Researcher: The target is a calcineurin-like phosphoesterase domain-containing protein from Alphaproteobacteria.

Target sequence: MPDIHIALLSDLHLDVRRRVLQRSNSDAAACAASMAQLADEARETAASADLVVVPGDIDVGTAGLEWAAATFPRQPVLYIAGNHEFYRYEHGSLIGQLREAAAATDNVRFLEHDEIELTLKGRQVRVLGCTAWTDYQLYGAGVADEAMRRAEELMYDHKRITFGDSLFRPQDALQLHTRAAAWLQARLSARASGTTIVVTHHAPTPDSIEPRFRNDSLSPAFASDLSALMHRHAPPLWLHGHTHYNVDYAVGATRVVSHQWGYPNEDVARGARVIAV

Starting minibinder: MEKYISNKEFLKMYKIFGSLKDKKWKKPKKAFKKGEKVNIKELIKALESIAKTHKDYAFFAHQWILQLEDKL

Structure prediction before any mutation:
């Protein structure tokens, strides 16, 4: 069976990059050219891929999905929302808008508690996708309250995302994660005839946390420990974002990979990373 | 119209960034020490500079920049 090539990229933060360029007093044409170059690089580095997977934090609202549709016109694209997509939106309303935006494209599918089956190079591929959020228990239940307190104080998520009639709280993220984890367990338990790939925005194990932040009380806002699902169900591939730290490691038979650009001044990565499954 | 951040809110940032050495951070710190309110546009420039000079703080700097941009 031939390898399936997947182009992976996330955490581009195009909204932030655009604003930083504009503040450097670039004229509008120069700013547009700089942004177009980023898209050209992503398209060129992804050119050999059979599938493009985007674990979120591309832009705010639907703009990142529209960017992905335009940037990768010749490949199917699977898009996950990160936390940045929800900024200045109500959570449920934005999910609806992303589904409508995806339906208006020829090439992008949006995944939130969604399962999709594809045939790529004659092989069956099942993809499970969701933002996932976090239960704040990366370092155990005993420190979750402190992680939630730090997240509420420090993260924009809890200042500009709404959930129903109120600001989005860490407790709301925990509830969303509880639903996501249960859904993943149910779908991973179901039989599949081909290769299963899981895509989340939030990271699935402590090994995705940069070593200098391991044991930091805020780190549970970026990852949960879903390694039990990996050991139990052994999906061959799990892709994620959010940490701004790129990884490629194994948990049992599951390979965990991320390819994140990070903020404009972090210089974590550029373009897409093509991986074989 | 120029906009300013309260000393209480600046103190939250000072707890994170206060010990850092950065050329553009000096002016907001000086204003704060004098009891003056800190100009938001100057603070955003300082935080962008900190993100470049102290990459370990880039995440926190950008979290505050996002909040400050909402006030402009």
């Amino acid at each position: 069976m031939p390898d399936i090539h997947i182009a992976l990229l996330s955490d581009l933060h195009l909204d932030v990059r655009r604003r930083v360029l504009q503040r450097s007093n670039s004229d509008a044409a120069a700013c547009a050219a700089s942004m177009a170059q980023l898209a050209d690089e992503a398209r060129e580095t992804a050119a050999s891929a059979d599938l493009v997977v985007v674990p979120g934090d591309i832009d705010v609202g639907t703009a990142g999905l529209e960017w992905a549709a335009a940037t990768f016109p010749r490949q199917p694209v699977l898009y996950i929302a990160g936390n940045h997509e929800f900024y200045r939106y109500e959570h449920g309303s934005l999910i609806g808008q992303l589904r409508e935006a995806a339906a208006a494209t020829d090439n992008v599918r949006f995944l939130e508690h969604d399962e999709i089956e594809l045939t790529l190079k004659g092989r069956q591929v099942r993809v499970l996708g969701c933002t996932a959020w976090t239960d704040y228990q990366l370092y155990g239940a005993g420190v979750a309250d402190e992680a939630m307190r730090r997240a509420e104080e420090l993260m924009y998520d809890h200042k500009r995302i709404t959930f129903g009639d109120s600001l989005f709280r860490p407790q709301d993220a925990l509830q969303l994660h509880t639903r996501a984890a249960a859904w993943l367990q149910a779908r991973l338990s179901a039989r599949a005839s081909g290769t299963t790939i899981v895509v989340t925005h939030h990271a699935p194990t402590p090994d995705s946390i940069e070593p200098r932040f391991r044991n930091d009380s805020l780190s549970p806002a970026f990852a949960s420990d879903l390694s039990a699902l990996m050991h139990r169900h052994a999906p061959p591939l799990w892709l994620h974002g959010h940490t701004h730290y790129n990884v490629d490691y194994a948990v049992g038979a599951t390979r965990v990979v991320s390819h994140q650009w990070g903020y404009p001044n972090e210089d974590v990565a550029r373009g897409a990373r093509v991986i074989a499954v | 119209m120029e906009k300013y951040i309260s000393n209480k809110e600046f103190l939250k940032m000072y707890k994170i960034f206060g010990s850092l050495k950065d050329k553009k951070w000096k002016k907001p710190k000086k204003a704060f020490k004098k009891g003056e309110k800190v100009n938001i546009k100057e603070l955003i420039k300082a935080l962008e500079s900190i993100a470049k000079t102290h990459k370990d703080y880039a995440f926190f700097a950008h979290q505050w920049i996002l909040q400050l941009e909402d006030k402009l």

Modeller: Every structure here, and every gain, loss or tie, is computed rather than measured.

Researcher: Binder Lys52, in helix 3, rests against target Asn265. Up, down or flat: how does K52Y affect predicted binding?

Modeller: Flat, so the starting design remains the incumbent. Tyrosine also touches Asn265, suggesting that the ring adds little beside this polar loop residue.

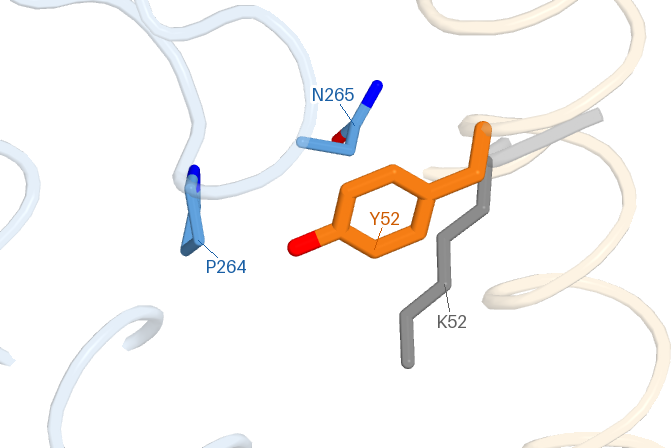
K52Y with target Pro264 and Asn265; close-ups show old side chains in gray, new ones in orange and target residues in blue. Each close-up shows one of several predicted models, with close polar atoms joined by dashes; a bond that most other predictions lack is treated as absent in the text.

Researcher: Binder Asp70, in helix 4, hydrogen-bonds to target Tyr156 and forms a salt bridge with Arg160. Characterise the predicted outcome of D70H.

Modeller: Severely impaired binding. No reliable pose emerges. Histidine is bulkier and mostly neutral, so it probably cannot replace the short acid beside Arg160.

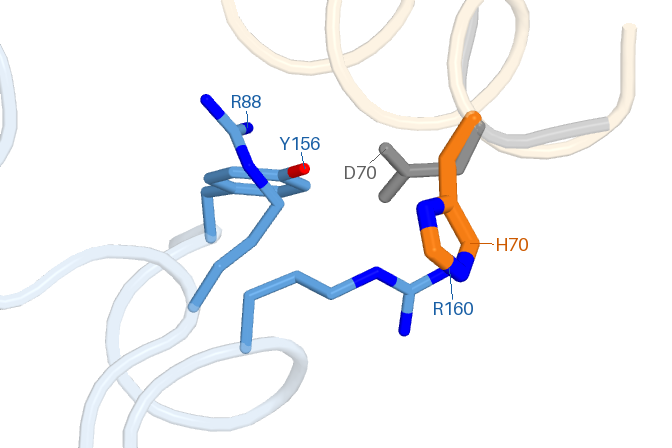
D70H overlaid on the earlier pose, with target Arg88, Tyr156 and Arg160.

Researcher: Binder His62, in helix 4, contacts target Tyr263 and hydrogen-bonds to Asn265. If the incumbent acquires H62S, where does modelled binding move?

Modeller: Downward. Serine still touches Tyr263 but loses the hydrogen bond, and contacts shift elsewhere. It may be too small to fill the space.

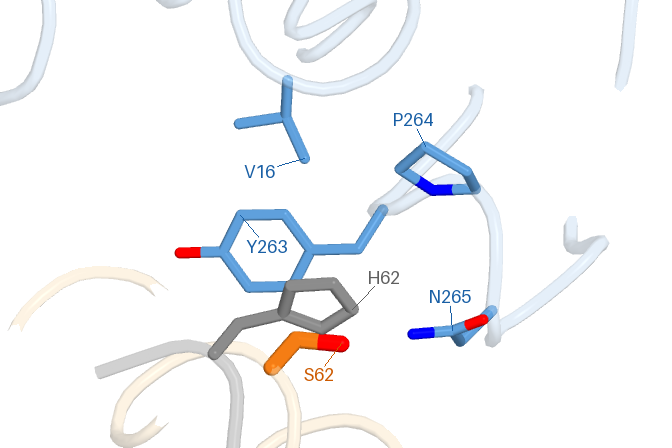
H62S with target Val16, Tyr263, Pro264 and Asn265.

Researcher: Binder Glu69 forms salt bridges with target Arg19 and Arg23, while its neighbour Asp70 pairs with Arg160. Could E69D/D70Q give a tighter predicted hold?

Modeller: No, a far looser one, without a dependable pose. One acid shortens and the other loses its charge; either could disrupt the arginine pairings.

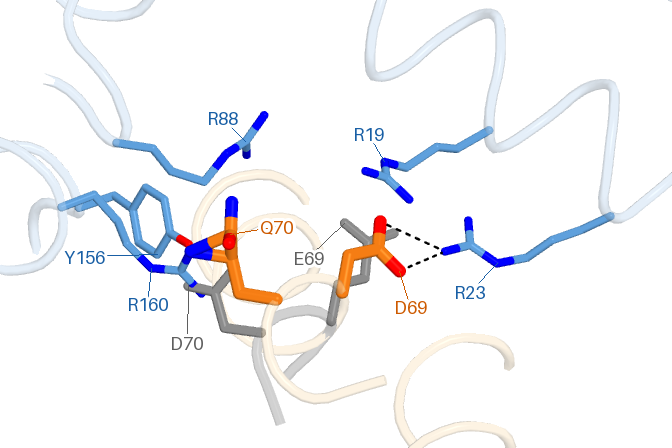
E69D/D70Q with target Arg19, Arg23, Arg88, Tyr156 and Arg160.

Researcher: Binder Leu66, in helix 4, lies against target Tyr156. Would you say L66Q pushes predicted affinity up or down?

Modeller: Down, even though glutamine gains hydrogen bonds to Tyr156 and Tyr263. Perhaps they do not repay the cost of stripping water from an amide among aromatic rings.

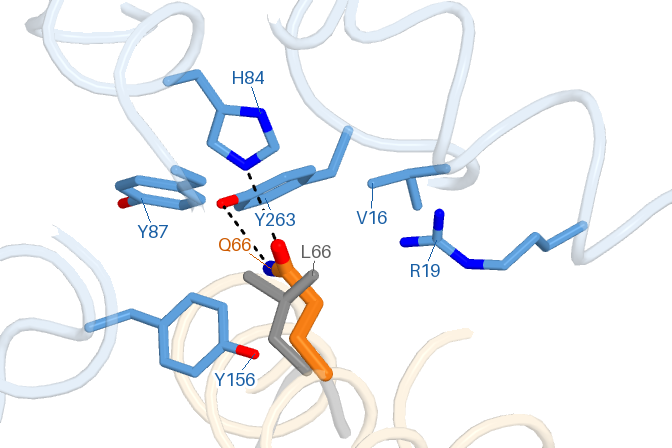
L66Q with target Val16, Arg19, His84, Tyr87, Tyr156 and Tyr263.

Researcher: Y4F/L66M changes that same leucine beside target Tyr156, plus binder Tyr4, a loop residue with no lasting target contact. Is predicted binding up, down or flat?

Modeller: Up, and this mutant becomes the incumbent. Met66 reaches target His84 and Tyr87 as well as Tyr156, while Phe4 stays off the interface. A flexible, nonpolar chain plausibly suits those rings, though neither mutation is tested alone.

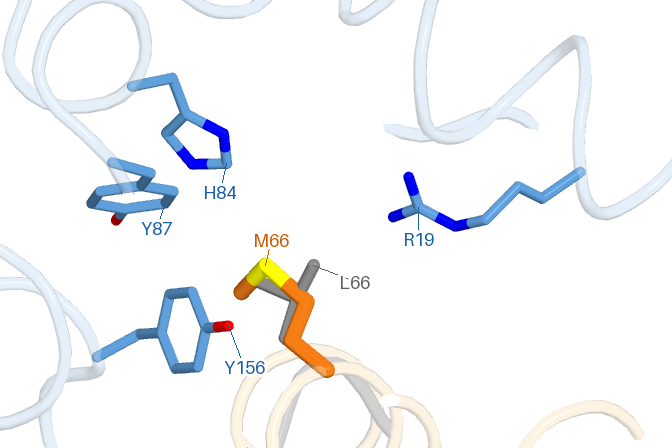
L66M with target Arg19, His84, Tyr87 and Tyr156.

Researcher: In helix 4, binder Asp56 pairs with target Arg212, and binder Phe60 touches Leu218. How would you characterise D56P/F60E?

Modeller: Greatly impaired predicted binding, with no trustworthy pose. Proline removes the acid and may strain the helix, while glutamate puts charge beside a leucine. Either could be responsible.

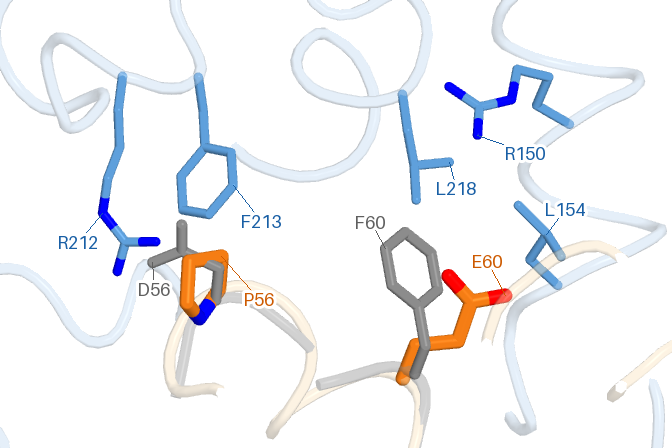
D56P/F60E overlaid on the earlier pose, with target Arg150, Leu154, Arg212, Phe213 and Leu218.

Researcher: Back to binder Asp70, the partner of target Tyr156 and Arg160. With D70L, which way would modelled binding go?

Modeller: Sharply downward. Leucine touches both residues but offers neither hydrogen bond nor salt bridge, and binder Phe59 loses target Leu218. Packing alone seems insufficient here.

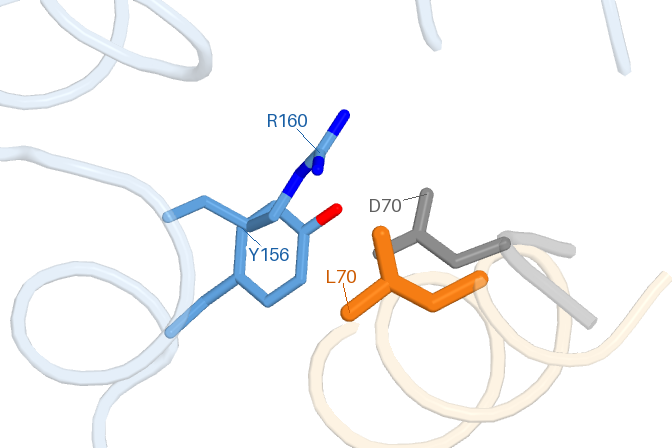
D70L with target Tyr156 and Arg160.

Researcher: Binder Ile44, in helix 3, leans on target Arg23. Could I44R tighten the hold?

Modeller: No, the predicted hold is much looser. The new arginine sits close to Arg23, so repulsion is the likely cause. Binder Ala58 and Phe59 also lose contact with target Glu266 and Leu218, respectively.

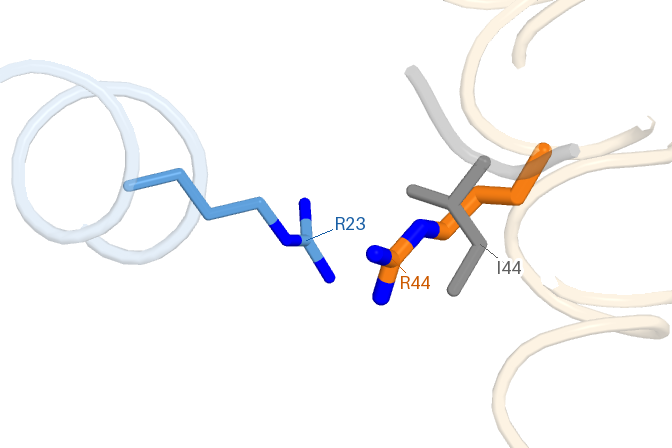
I44R with target Arg23.

Researcher: Binder Glu69 bridges target Arg19 and Arg23. What is your view of E69K: affinity up or down?

Modeller: Far down in the prediction, and no convincing pose appears. Reversing the charge presumably turns two attractions into repulsions.

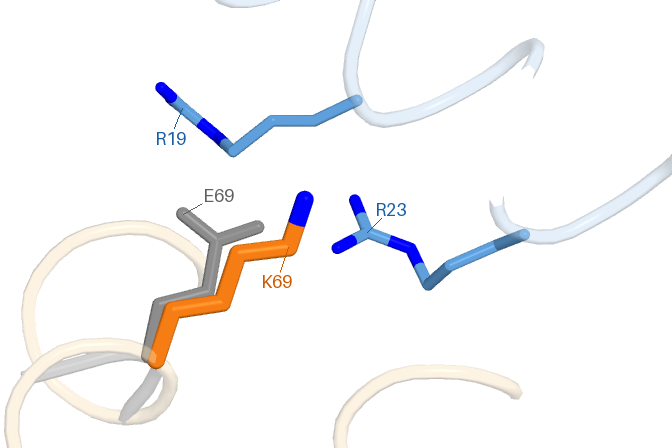
E69K overlaid on the earlier pose, with target Arg19 and Arg23.

Researcher: H62Y replaces the binder histidine that meets target Tyr263 and Asn265. Up, down or flat for predicted binding?

Modeller: Up, so H62Y joins Y4F/L66M in the incumbent. Tyrosine keeps Tyr263 and adds target Val16 and Val20. Like serine, it loses the Asn265 hydrogen bond, but covering this hydrophobic patch appears to more than compensate.

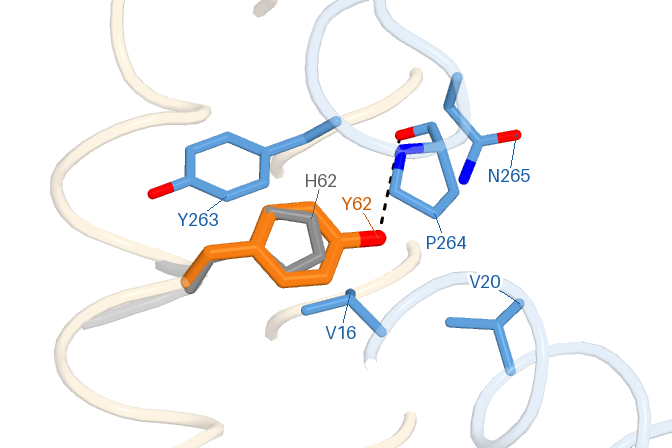
H62Y with target Val16, Val20, Tyr263, Pro264 and Asn265.

Researcher: Binder Gln67, in helix 4, sits against target Tyr156 and Lys159. Characterise the computed effect of Q67R.

Modeller: Essentially unchanged binding, and the incumbent stays. Arginine keeps both contacts, although binder Phe60 loses target Leu218. Its flexibility may make the nearby charge of Lys159 tolerable.

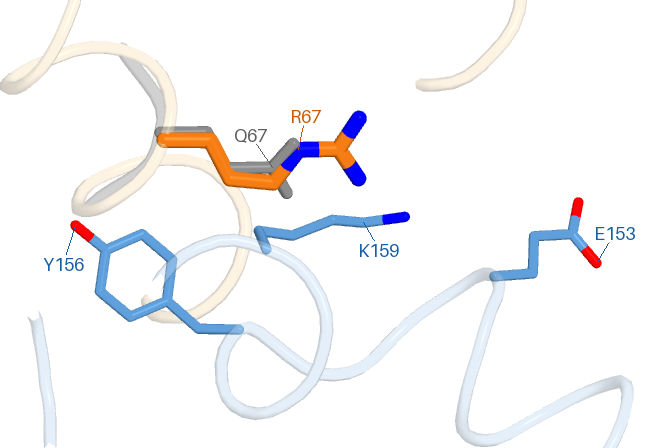
Q67R with target Glu153, Tyr156 and Lys159.

Researcher: Suppose that glutamine, beside target Tyr156 and Lys159, takes Q67L instead. Where would predicted binding move?

Modeller: Downward. Both contacts persist, and binder Ile16 and Phe17 even gain target Glu153 and Leu154, so contacts do not explain the loss. The position may prefer a polar tip.

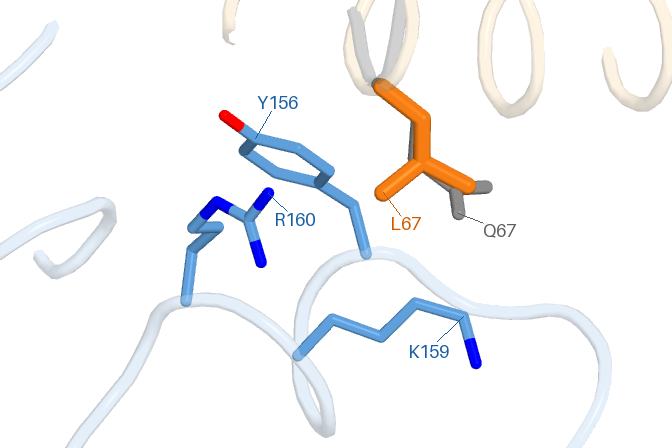
Q67L with target Tyr156, Lys159 and Arg160.

Researcher: Binder Met66 nestles against target His84, Tyr87 and Tyr156, and binder Asp70 engages Tyr156 and Arg160. Could M66N/D70S hold more tightly?

Modeller: No, the modelled hold is far weaker and the pose uncertain. Nonpolar reach and negative charge disappear together, so their effects cannot be separated.

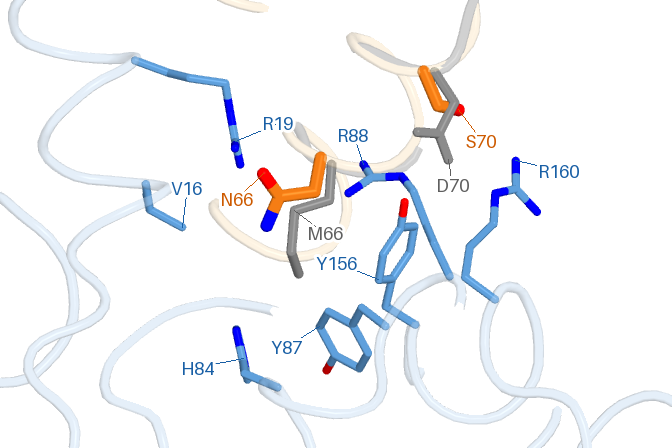
M66N/D70S overlaid on the earlier pose, with target Val16, Arg19, His84, Tyr87, Arg88, Tyr156 and Arg160.

Researcher: Binder Glu48, in helix 3, forms a salt bridge with target Arg23, while binder Lys55 only grazes Asn265, Glu266 and Asp267. Do you expect E48W/K55L to raise or lower affinity?

Modeller: Lower it greatly, by the prediction. Trp48 contacts target Val16, Val20 and Arg23 but cannot form the salt bridge, and Leu55 makes no persistent contact. Losing either charge, each near opposite charges on the target, could outweigh the added packing.

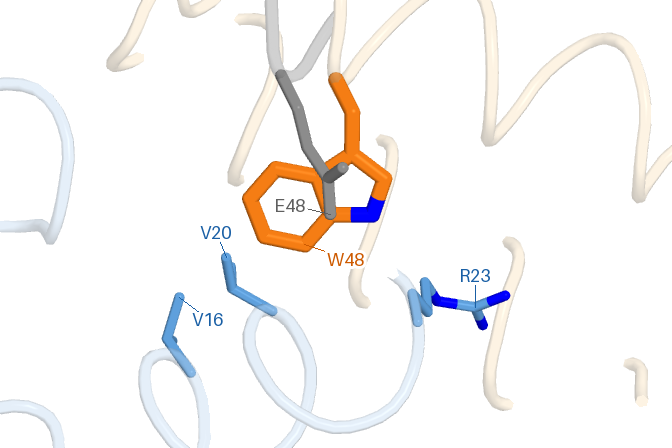
E48W with target Val16, Val20 and Arg23.

Researcher: K52Y/D70E changes the binder lysine touching target Asn265 and the aspartate bonded to Tyr156 and Arg160. Is predicted binding up, down or flat?

Modeller: Down, by a lot. Tyr52 only brushes Asn265, and Glu70 keeps the hydrogen bond and salt bridge, so the contacts offer little explanation. K52Y alone is neutral in the starting design, which casts suspicion on glutamate's extra length, though the background differs here.

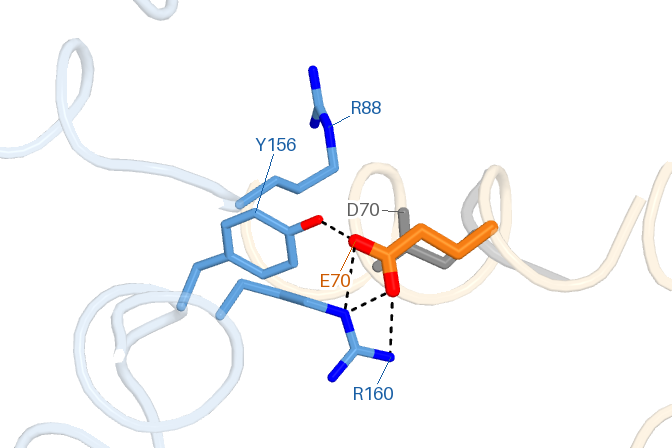
D70E with target Arg88, Tyr156 and Arg160.

Researcher: Binder Ala51, in helix 3, skims target Asn265. Binder Gln63, in helix 4, hydrogen-bonds to target Tyr263 and the Tyr156 backbone. How would you describe the outcome of A51R/Q63H?

Modeller: Strongly impaired predicted binding, with no credible pose. Histidine may miss glutamine's hydrogen bonds, or arginine may crowd the target loop; this pair cannot distinguish the two.

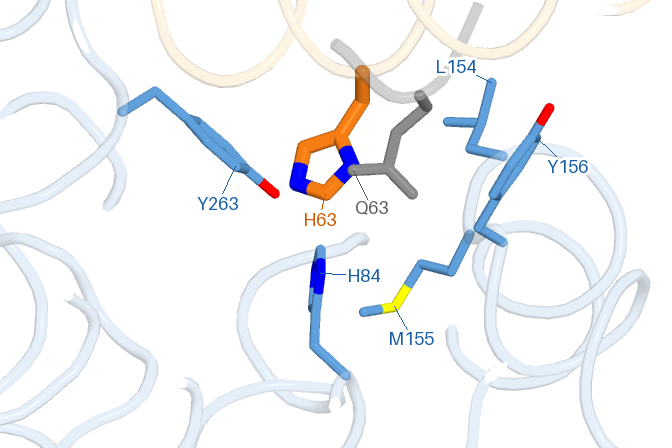
Q63H with target His84, Leu154, Met155, Tyr156 and Tyr263.

Researcher: Which design comes out best overall?

Modeller: The one carrying Y4F/H62Y/L66M. It is predicted to bind better than the start, and its interface is modelled with confidence.

Final sequence: MEKFISNKEFLKMYKIFGSLKDKKWKKPKKAFKKGEKVNIKELIKALESIAKTHKDYAFFAYQWIMQLEDKL

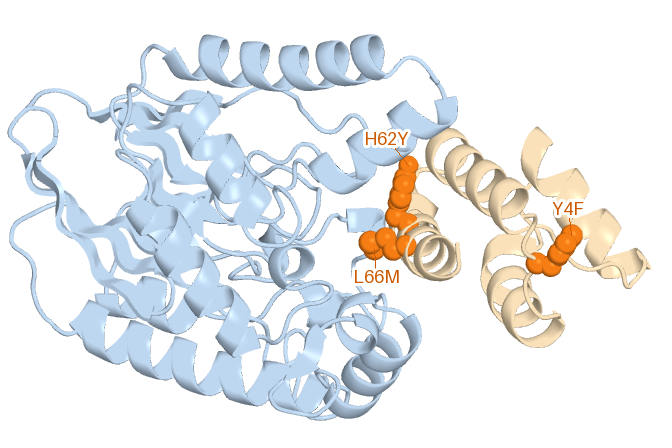
The final complex, with the target pale blue, the binder pale orange and side chains that differ from the start as orange spheres.

Researcher: What does this target want from a binder?

Modeller: The predictions favor hydrophobic packing along helix 4, flanked by acids that meet the target's arginines. On the binder, that means a large aromatic at 62 against target Val16, Val20 and Tyr263, and probably methionine at 66 against His84, Tyr87 and Tyr156. Binder Glu69 serves target Arg19 and Arg23, and binder Asp70 serves Tyr156 and Arg160, where even glutamate is suspect.

Binder Glu48, Asp56, Phe60 and Gln63 look worth keeping, though each is changed only in a double mutant. Binder Phe59, never mutated, covers target Met155, Leu218 and Phe222. Position 52 tolerates tyrosine, and 67 accepts glutamine or arginine better than leucine.

The predictions disfavor positive charge at binder positions 44 and 69, a small residue at 62, a polar amide at 66, and trading salt bridges for nonpolar bulk.